Biochemist: A tyrosine on a loop is the only aromatic residue at this site, among leucines, valines and scattered charges. The target is a DUF3846 domain-containing protein from Hyphomicrobiales, possibly just one domain of it.

Target sequence: MMPGTMIFIDTDGHRDERTLKAAPKLEELQKMVGGYIQLVPLFSRVAHSSGMQKCVVLCNEDGKNLNMPLNREATRLWQLSAGKAPIQDVLVGPIVILFGDPSFMEAL

Starting minibinder, 79 residues: DEDREFYLYREIKFLFKLWEENSEHIKKGKNEQVIKERIEYAKEILKKFELSEEEEKILKKILKILKERLKELEEKKKQ

Backbone model:
Amino acid sequence: MMPGTMIFIDTDGHRDERTLKAAPKLEELQKMVGGYIQLVPLFSRVAHSSGMQKCVVLCNEDGKNLNMPLNREATRLWQLSAGKAPIQDVLVGPIVILFGDPSFMEAL
Amino acid sequence: DEDREFYLYREIKFLFKLWEENSEHIKKGKNEQVIKERIEYAKEILKKFELSEEEEKILKKILKILKERLKELEEKKKQ
Repeated sequence: MMPGTMIFIDTDGHRDERTLKAAPKLEELQKMVGGYIQLVPLFSRVAHSSGMQKCVVLCNEDGKNLNMPLNREATRLWQLSAGKAPIQDVLVGPIVILFGDPSFMEAL
Repeated sequence: DEDREFYLYREIKFLFKLWEENSEHIKKGKNEQVIKERIEYAKEILKKFELSEEEEKILKKILKILKERLKELEEKKKQ
């Protein structure tokens, strides 16, 4: 078993957290972000009830071209992950945070 | 630094996943900035990471395709 956690954050503040037995498929992730996927740079850590987690974060790579709404919560978390490094950008549209056991992360 | 190397490691794995599972994602991207960033990441990975011969061949092919797609998008803007 290769457990992982998926946290979905939508632009209206809706948040959904799931425990997964296996890494999600690319097609599922594309549906969640609403299109083709980009890995968000420098978004590699997130605070969680289980501690600070090393993660990957996915967003719609065309989000700004599609005029998706600002994701204030995701943008806030992105800046927190970067710590002292300035993030001079924003996240738009829904995002997906993924973290878990090494085998789960390797399957991504 | 460590954060950038971690990101590059995740980026190369993601590009290989896209190549294997949905290569149209690489071939037909619409966001010039994302394509430019992927080009720069691919170049940096080729310089800094030890890749197998097969991995290097695939990444060079991905890089060529990204460059061609960027050129296509830049030409469309001139019309």

How do they meet?

Structural biologist: The structures and binding outcomes here are all predicted, and none is measured. The binder's first helix runs past target Leu26, Leu39, Val56 and Met105. Its second meets that tyrosine, Tyr36, and its third reaches target Glu61. Each variant mutates the best design so far and is compared with it.

Biochemist: What happens with Arg10 to Lys and His25 to Leu?

Structural biologist: Computed binding drops sharply. Arg10 lies against target Val56 and hydrogen-bonds to the Met105 backbone, while His25 touches target Tyr36 and Ile37. Lysine is shorter and leucine cannot hydrogen-bond through its side chain, but with no reliable pose for the variant, neither can be singled out.

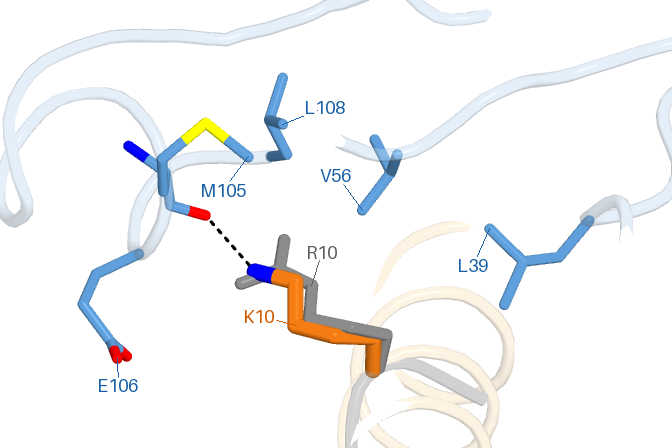
Arg10 to Lys near target Val56 and Met105, with the old side chain gray, the new one orange and target residues blue. These views use one predicted model apiece and draw its polar contacts as dashes; the discussion ignores those that don't recur across predictions.

Biochemist: Tyr9 to His, Glu11 to Val and Glu24 to Met?

Structural biologist: Predicted affinity decreases. Tyr9 hydrogen-bonds to target Glu106, which the shorter histidine only grazes. The other two positions stay marginal. Elsewhere, binder Glu21 gains contact with target Leu26, but Phe14 loses it, and Tyr7 and Lys17 give up hydrogen bonds to the target backbone.

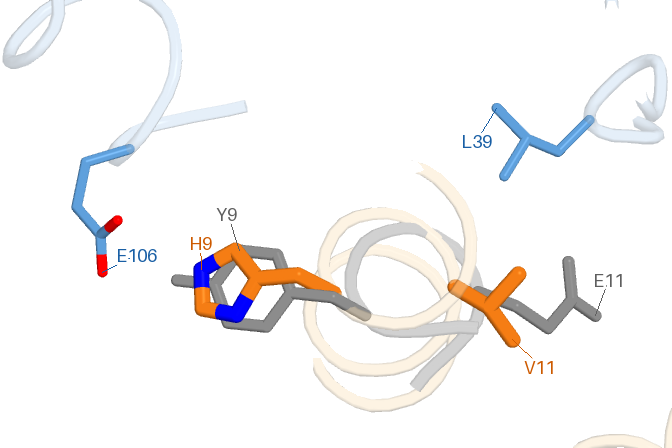
Tyr9 to His and Glu11 to Val, with target Glu106 and Leu39.

Biochemist: Phe6 to Ile, Tyr7 to Ile and Tyr41 to Phe?

Structural biologist: The calculation strongly disfavors them, and the binder shifts. Position 6 loses target Ser44 and Lys54, position 7 trades target Leu39 and Pro41 for Leu42, and position 41 loses its faint contact. Binder Tyr9 and Arg10 lose their hydrogen bonds too. Branched isoleucines may be poor substitutes for broad rings here.

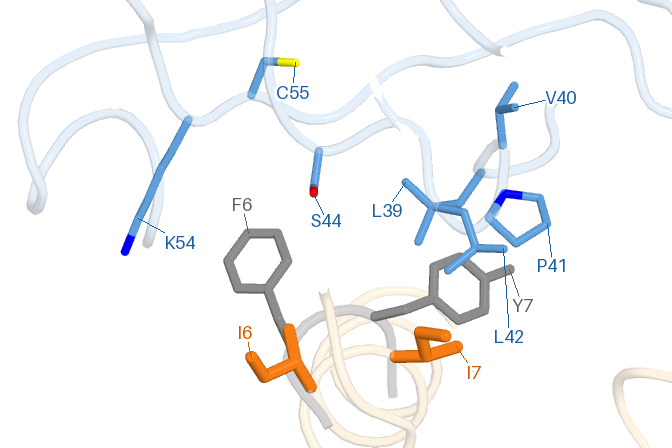
Phe6 to Ile and Tyr7 to Ile, with target Leu39, Pro41, Leu42, Ser44 and Lys54.

Biochemist: Lys30 to Leu with Glu37 to Asp?

Structural biologist: Computed binding falls steeply, and no dependable complex emerges. Binder Lys30 only brushes target Glu61, Asp62 and Asn65, as binder Glu37 does target Gln38. Losing a positive charge near two acids might matter, but such light contacts explain little.

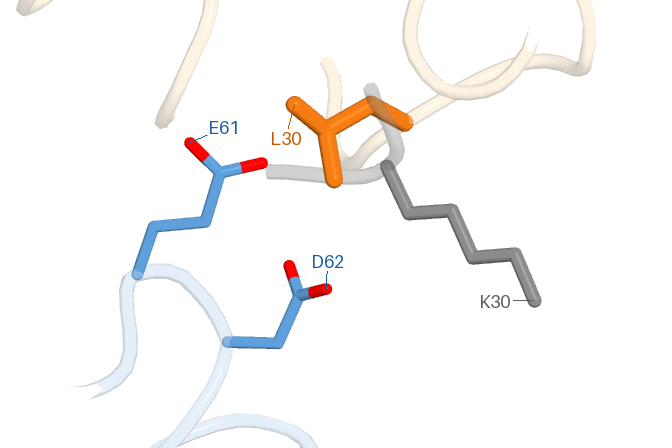
Lys30 to Leu beside target Glu61 and Asp62.

Biochemist: What about Tyr7 to Trp and Glu21 to Tyr?

Structural biologist: Predicted affinity decreases greatly. Tyr7 rests on target Leu39 and Pro41 and hydrogen-bonds to the Leu39 backbone, whereas Glu21 hardly reaches target Leu26. Tryptophan lacks the hydroxyl and may fit badly, though the new pose is too uncertain to tell.

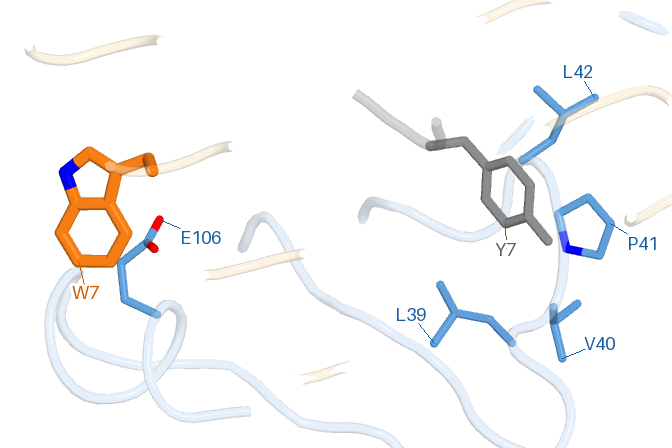
Tyr7 to Trp, overlaid on the earlier pose, near target Leu39, Val40 and Pro41.

Biochemist: Leu18 to Trp and Arg38 to Gln?

Structural biologist: They are heavily disfavored by the calculation, which cannot place the binder with confidence. Leu18 sits against target Leu26, where tryptophan could crowd. Binder Arg38 forms a salt bridge with target Glu61 and a hydrogen bond to the Ile37 backbone, and neutral glutamine cannot supply that charge.

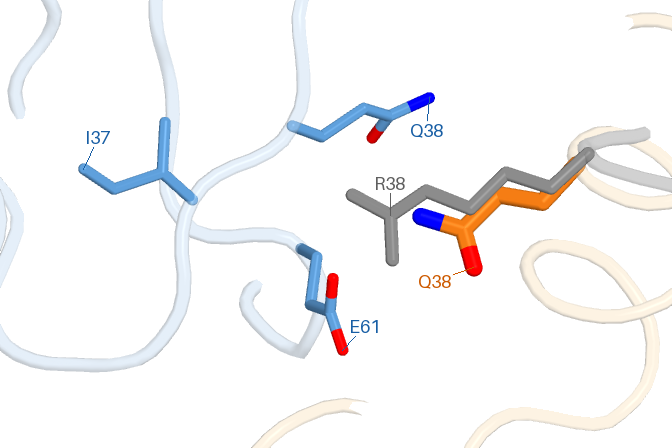
Arg38 to Gln, overlaid on the earlier pose, with target Ile37, Gln38 and Glu61.

Biochemist: Phe6 to Leu, Tyr7 to Leu and Arg10 to Trp?

Structural biologist: Computed binding goes far down, leaving no trustworthy pose. These neighbors on the first helix cover target Lys54, Leu39 and Val56, respectively. Two rings vanish and a bulky one arrives beside them, probably reshaping that face too much.

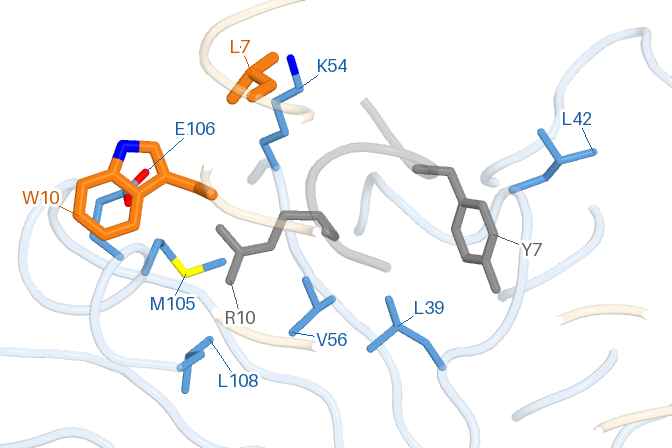
Tyr7 to Leu and Arg10 to Trp, overlaid on the earlier pose, near target Leu39, Val56 and Met105.

Biochemist: Glu21 to Ala, Lys28 to Arg and Glu37 to Asp?

Structural biologist: Predicted affinity plunges, and the docking becomes uncertain. The original residues merely skim target Leu26, Tyr36 and Gln38, so contacts do not explain it. Aspartate suits helices less well than glutamate, which is one possibility.

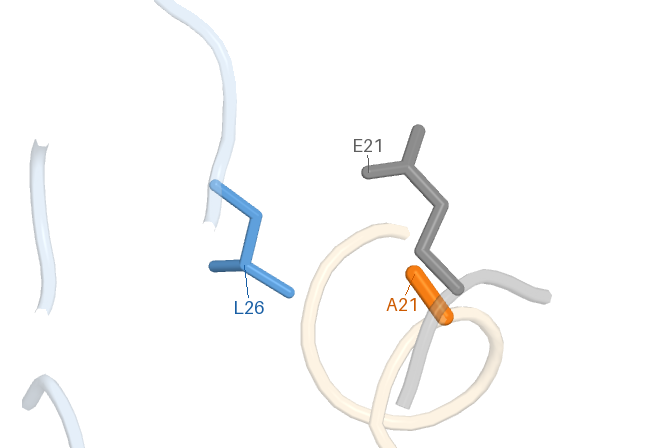
Glu21 to Ala beside target Leu26.

Biochemist: Tyr9 to Lys with His25 to Gln?

Structural biologist: The calculation disfavors the pair by a wide margin. Tyr9 has its hydrogen bond to target Glu106, and His25 has one to the target Ile37 backbone. Lysine and glutamine could in principle replace those bonds, but no convincing complex forms.

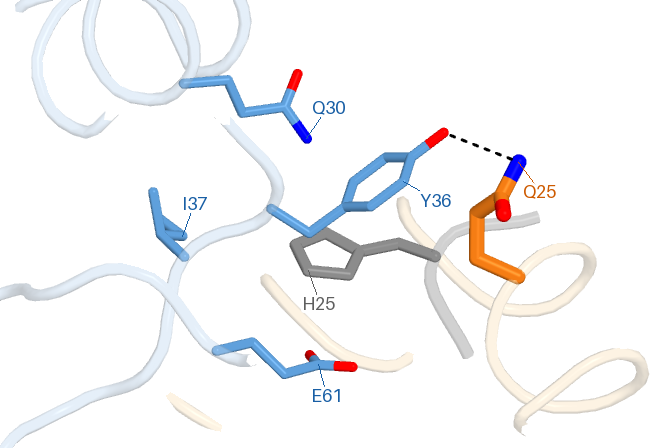
His25 to Gln near target Tyr36 and Ile37.

Biochemist: Phe6 to Leu, Glu11 to Asp and Arg38 to Ile?

Structural biologist: Computed binding is much lower, with the pose unresolved. Glu11 scarcely touches target Leu39, but the other mutations remove the ring against target Ser44 and Lys54 and the charge that pairs with target Glu61. Either loss could be costly.

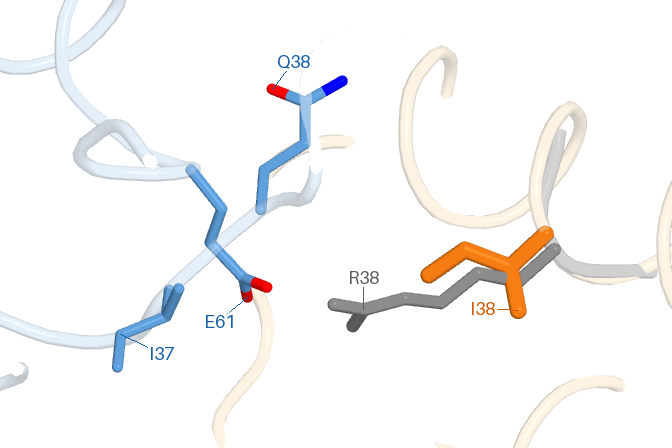
Arg38 to Ile, overlaid on the earlier pose, with target Ile37 and Glu61.

Biochemist: Tyr9 to Asn, His25 to Lys and Tyr41 to Phe?

Structural biologist: Predicted affinity decreases sharply, again without a credible pose. Asparagine may be too short to reach target Glu106, and lysine replaces the ring lying on target Tyr36 and Ile37. Binder Tyr41 hardly touches target Pro41. The effects cannot be separated.

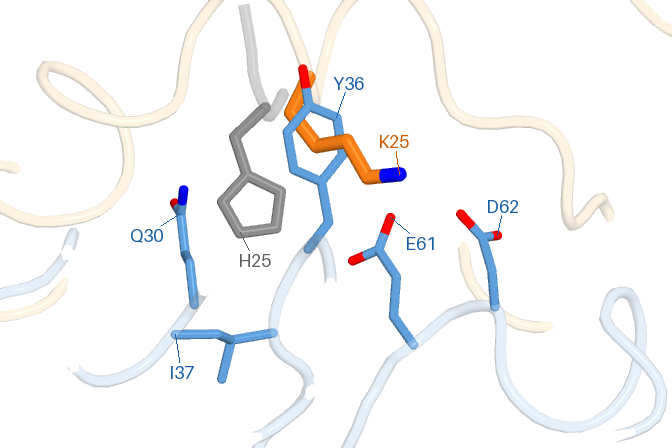
His25 to Lys, overlaid on the earlier pose, near target Tyr36, Ile37 and Glu61.

Biochemist: Glu24 to Tyr, Glu37 to Pro and Arg38 to Leu?

Structural biologist: The variant is strongly disfavored by the calculation and has no settled position. Both glutamates make only glancing contacts, but proline tends to break helices, and leucine cannot make arginine's bonds to target Glu61 and Ile37. The starting design remains the best design so far.

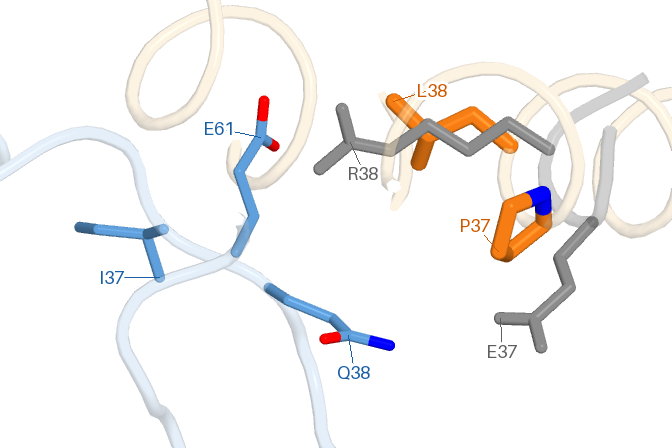
Glu37 to Pro and Arg38 to Leu, overlaid on the earlier pose, with target Ile37, Gln38 and Glu61.

Biochemist: Phe6 to Trp and Gln33 to Asn?

Structural biologist: Computed binding goes up, and both mutations carry forward. Trp6 keeps phenylalanine's contacts with target Ser44 and Lys54, extends to Met105, and hydrogen-bonds to the Cys55 backbone. Position 33 has no lasting contact before or after. I infer that the larger ring, with its NH donor, is responsible, though it is not tested alone.

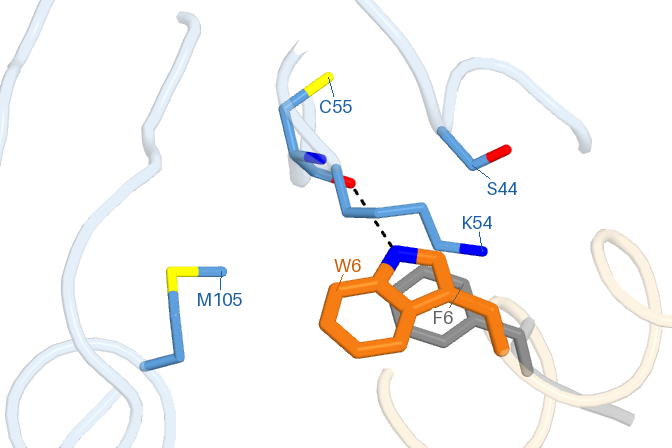
Phe6 to Trp among target Ser44, Lys54, Cys55 and Met105.

Biochemist: Arg10 to Phe and Glu24 to Lys?

Structural biologist: Predicted affinity increases, making this the best design so far. Phe10 gives up arginine's backbone hydrogen bond but keeps target Val56 and Met105 and adds Leu108, a greasy patch that plausibly suits a phenyl ring. Position 24 loses its light touch on target Tyr36. Binder Trp6 and Tyr7 spread onto more of the target, although Lys13 loses its salt bridge to target Glu106 and Phe14 leaves target Leu39.

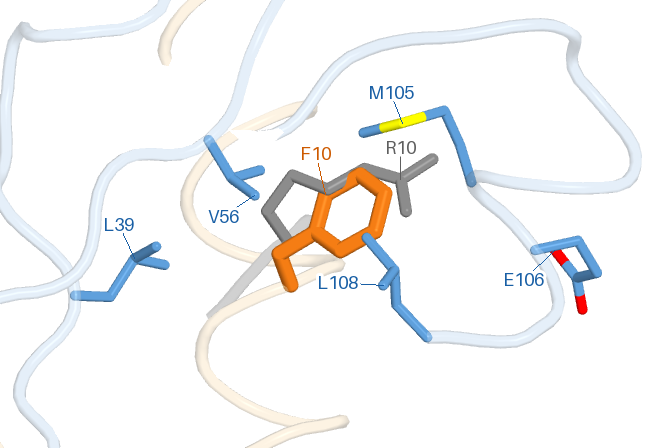
Arg10 to Phe against target Val56, Met105 and Leu108.

Biochemist: Asn22 to Asp, His25 to Ala and Tyr41 to Asn?

Structural biologist: The calculation favors them, and all three are kept. Asp22 stays against target Tyr36 and adds a hydrogen bond to target Gln30. Ala25 also touches Tyr36, but loses the bond His25 makes to target Glu61 in the preceding design. Asn41 has no persistent contact. Binder Val34 gains target Gln38, while Tyr7 loses its backbone hydrogen bond. Small alanine may let this region settle better, but the credit belongs to the set.

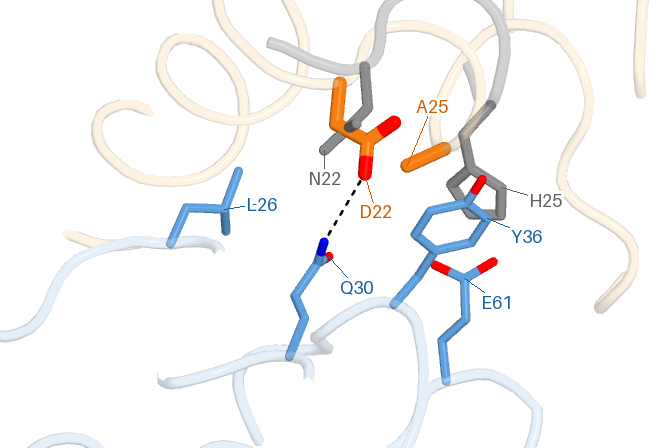
Asn22 to Asp and His25 to Ala, with target Gln30, Tyr36 and Glu61.

Biochemist: Gly29 to Gln with Glu37 to Gln?

Structural biologist: Computed binding drops a long way. Binder Gly29 grazes target Glu61, and Glu37 by now rests on target Pro41. Neither glutamine holds a contact. Binder Asp22 also leaves target Gln30 and Tyr36 and approaches the like charge of Glu61. Perhaps the loop needs glycine's flexibility.

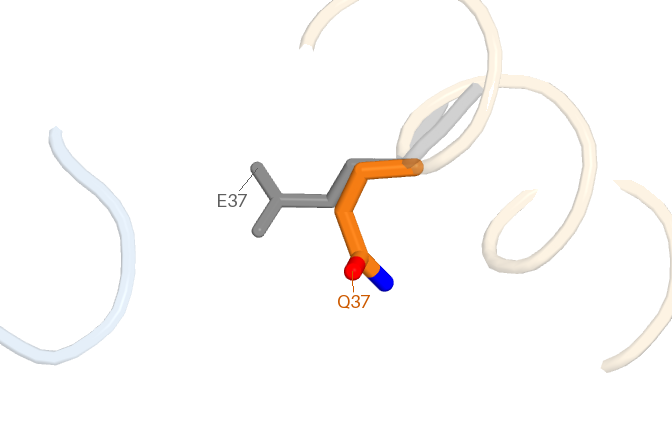
Glu37 to Gln, with the old binder overlaid on the new pose and no target residue near enough to draw.

Biochemist: Tyr7 to His, Glu11 to Pro and Arg38 to Met?

Structural biologist: Predicted affinity decreases severely, and no reliable pose remains. Histidine offers less surface to target Leu39, Val40 and Pro41, proline may disrupt the first helix at an otherwise marginal position, and methionine cannot form the salt bridge with target Glu61.

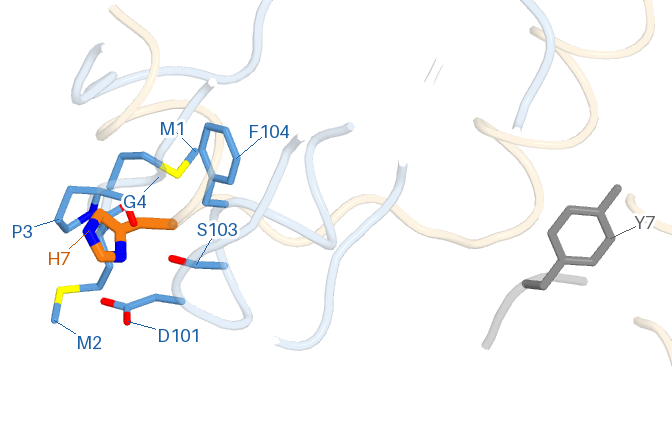
Tyr7 to His, overlaid on the earlier pose, with target residues including Met1, Pro3 and Phe104.

Biochemist: Glu11 to Asp and Lys13 to Ile?

Structural biologist: The calculation strongly disfavors them and leaves the placement in doubt. Lys13 hydrogen-bonds to the backbone of target Glu106, which isoleucine's side chain cannot do. Glu11 only brushes target Leu39, though both replacements could weaken the helix.

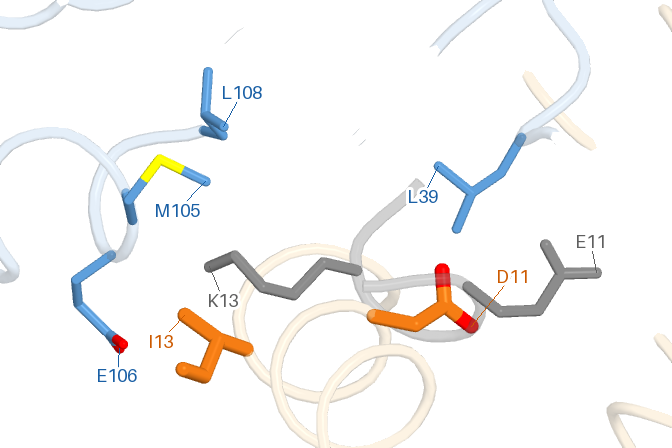
Lys13 to Ile and Glu11 to Asp, overlaid on the earlier pose, near target Glu106 and Leu39.

Biochemist: Which design comes out best overall?

Structural biologist: The one carrying Phe6 to Trp, Arg10 to Phe, Asn22 to Asp, Glu24 to Lys, His25 to Ala, Gln33 to Asn and Tyr41 to Asn. Its predicted binding is far better than the starting design's, and its interface is modelled with confidence.

Final sequence: DEDREWYLYFEIKFLFKLWEEDSKAIKKGKNENVIKERIENAKEILKKFELSEEEEKILKKILKILKERLKELEEKKKQ

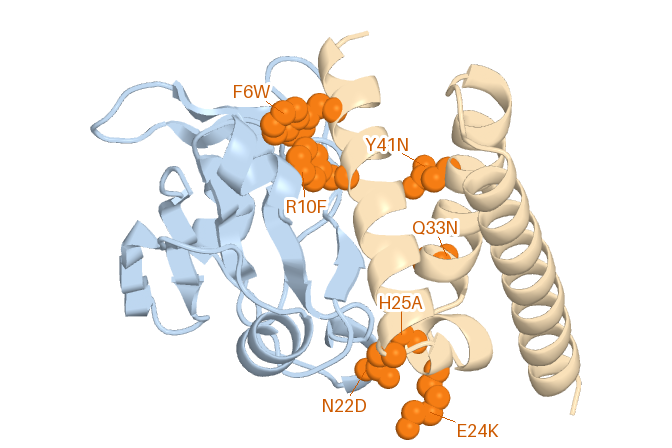
The final complex, with the target pale blue, the binder pale orange and side chains that differ from the start as orange spheres.

Biochemist: So what does this target want from a binder?

Structural biologist: The predictions favor an aromatic face on the first helix: Trp6 bonded to the target Cys55 backbone, Tyr7 over target Leu39 through Pro41, Phe10 on target Val56, Met105 and Leu108, and Phe14 on target Ile37 and Leu58. Binder Leu18 covers target Leu26, and Asp22 and Ala25 meet target Tyr36.

Polar side chains surround that face. Binder Glu2 and Asp3 pair with target Lys54, Asp3 also with Arg45, Tyr9 and Lys13 bond to target Glu106, Asp22 to target Gln30, and Arg38 to target Glu61 and the Ile37 backbone.

The predictions argue against aliphatic residues at binder positions 6 and 7, prolines within helices, and replacing Tyr7, Tyr9 or Arg38. Even lightly touching Glu11 and Glu37 change only in disfavored variants. Since mutations always come in groups, these preferences are inferences.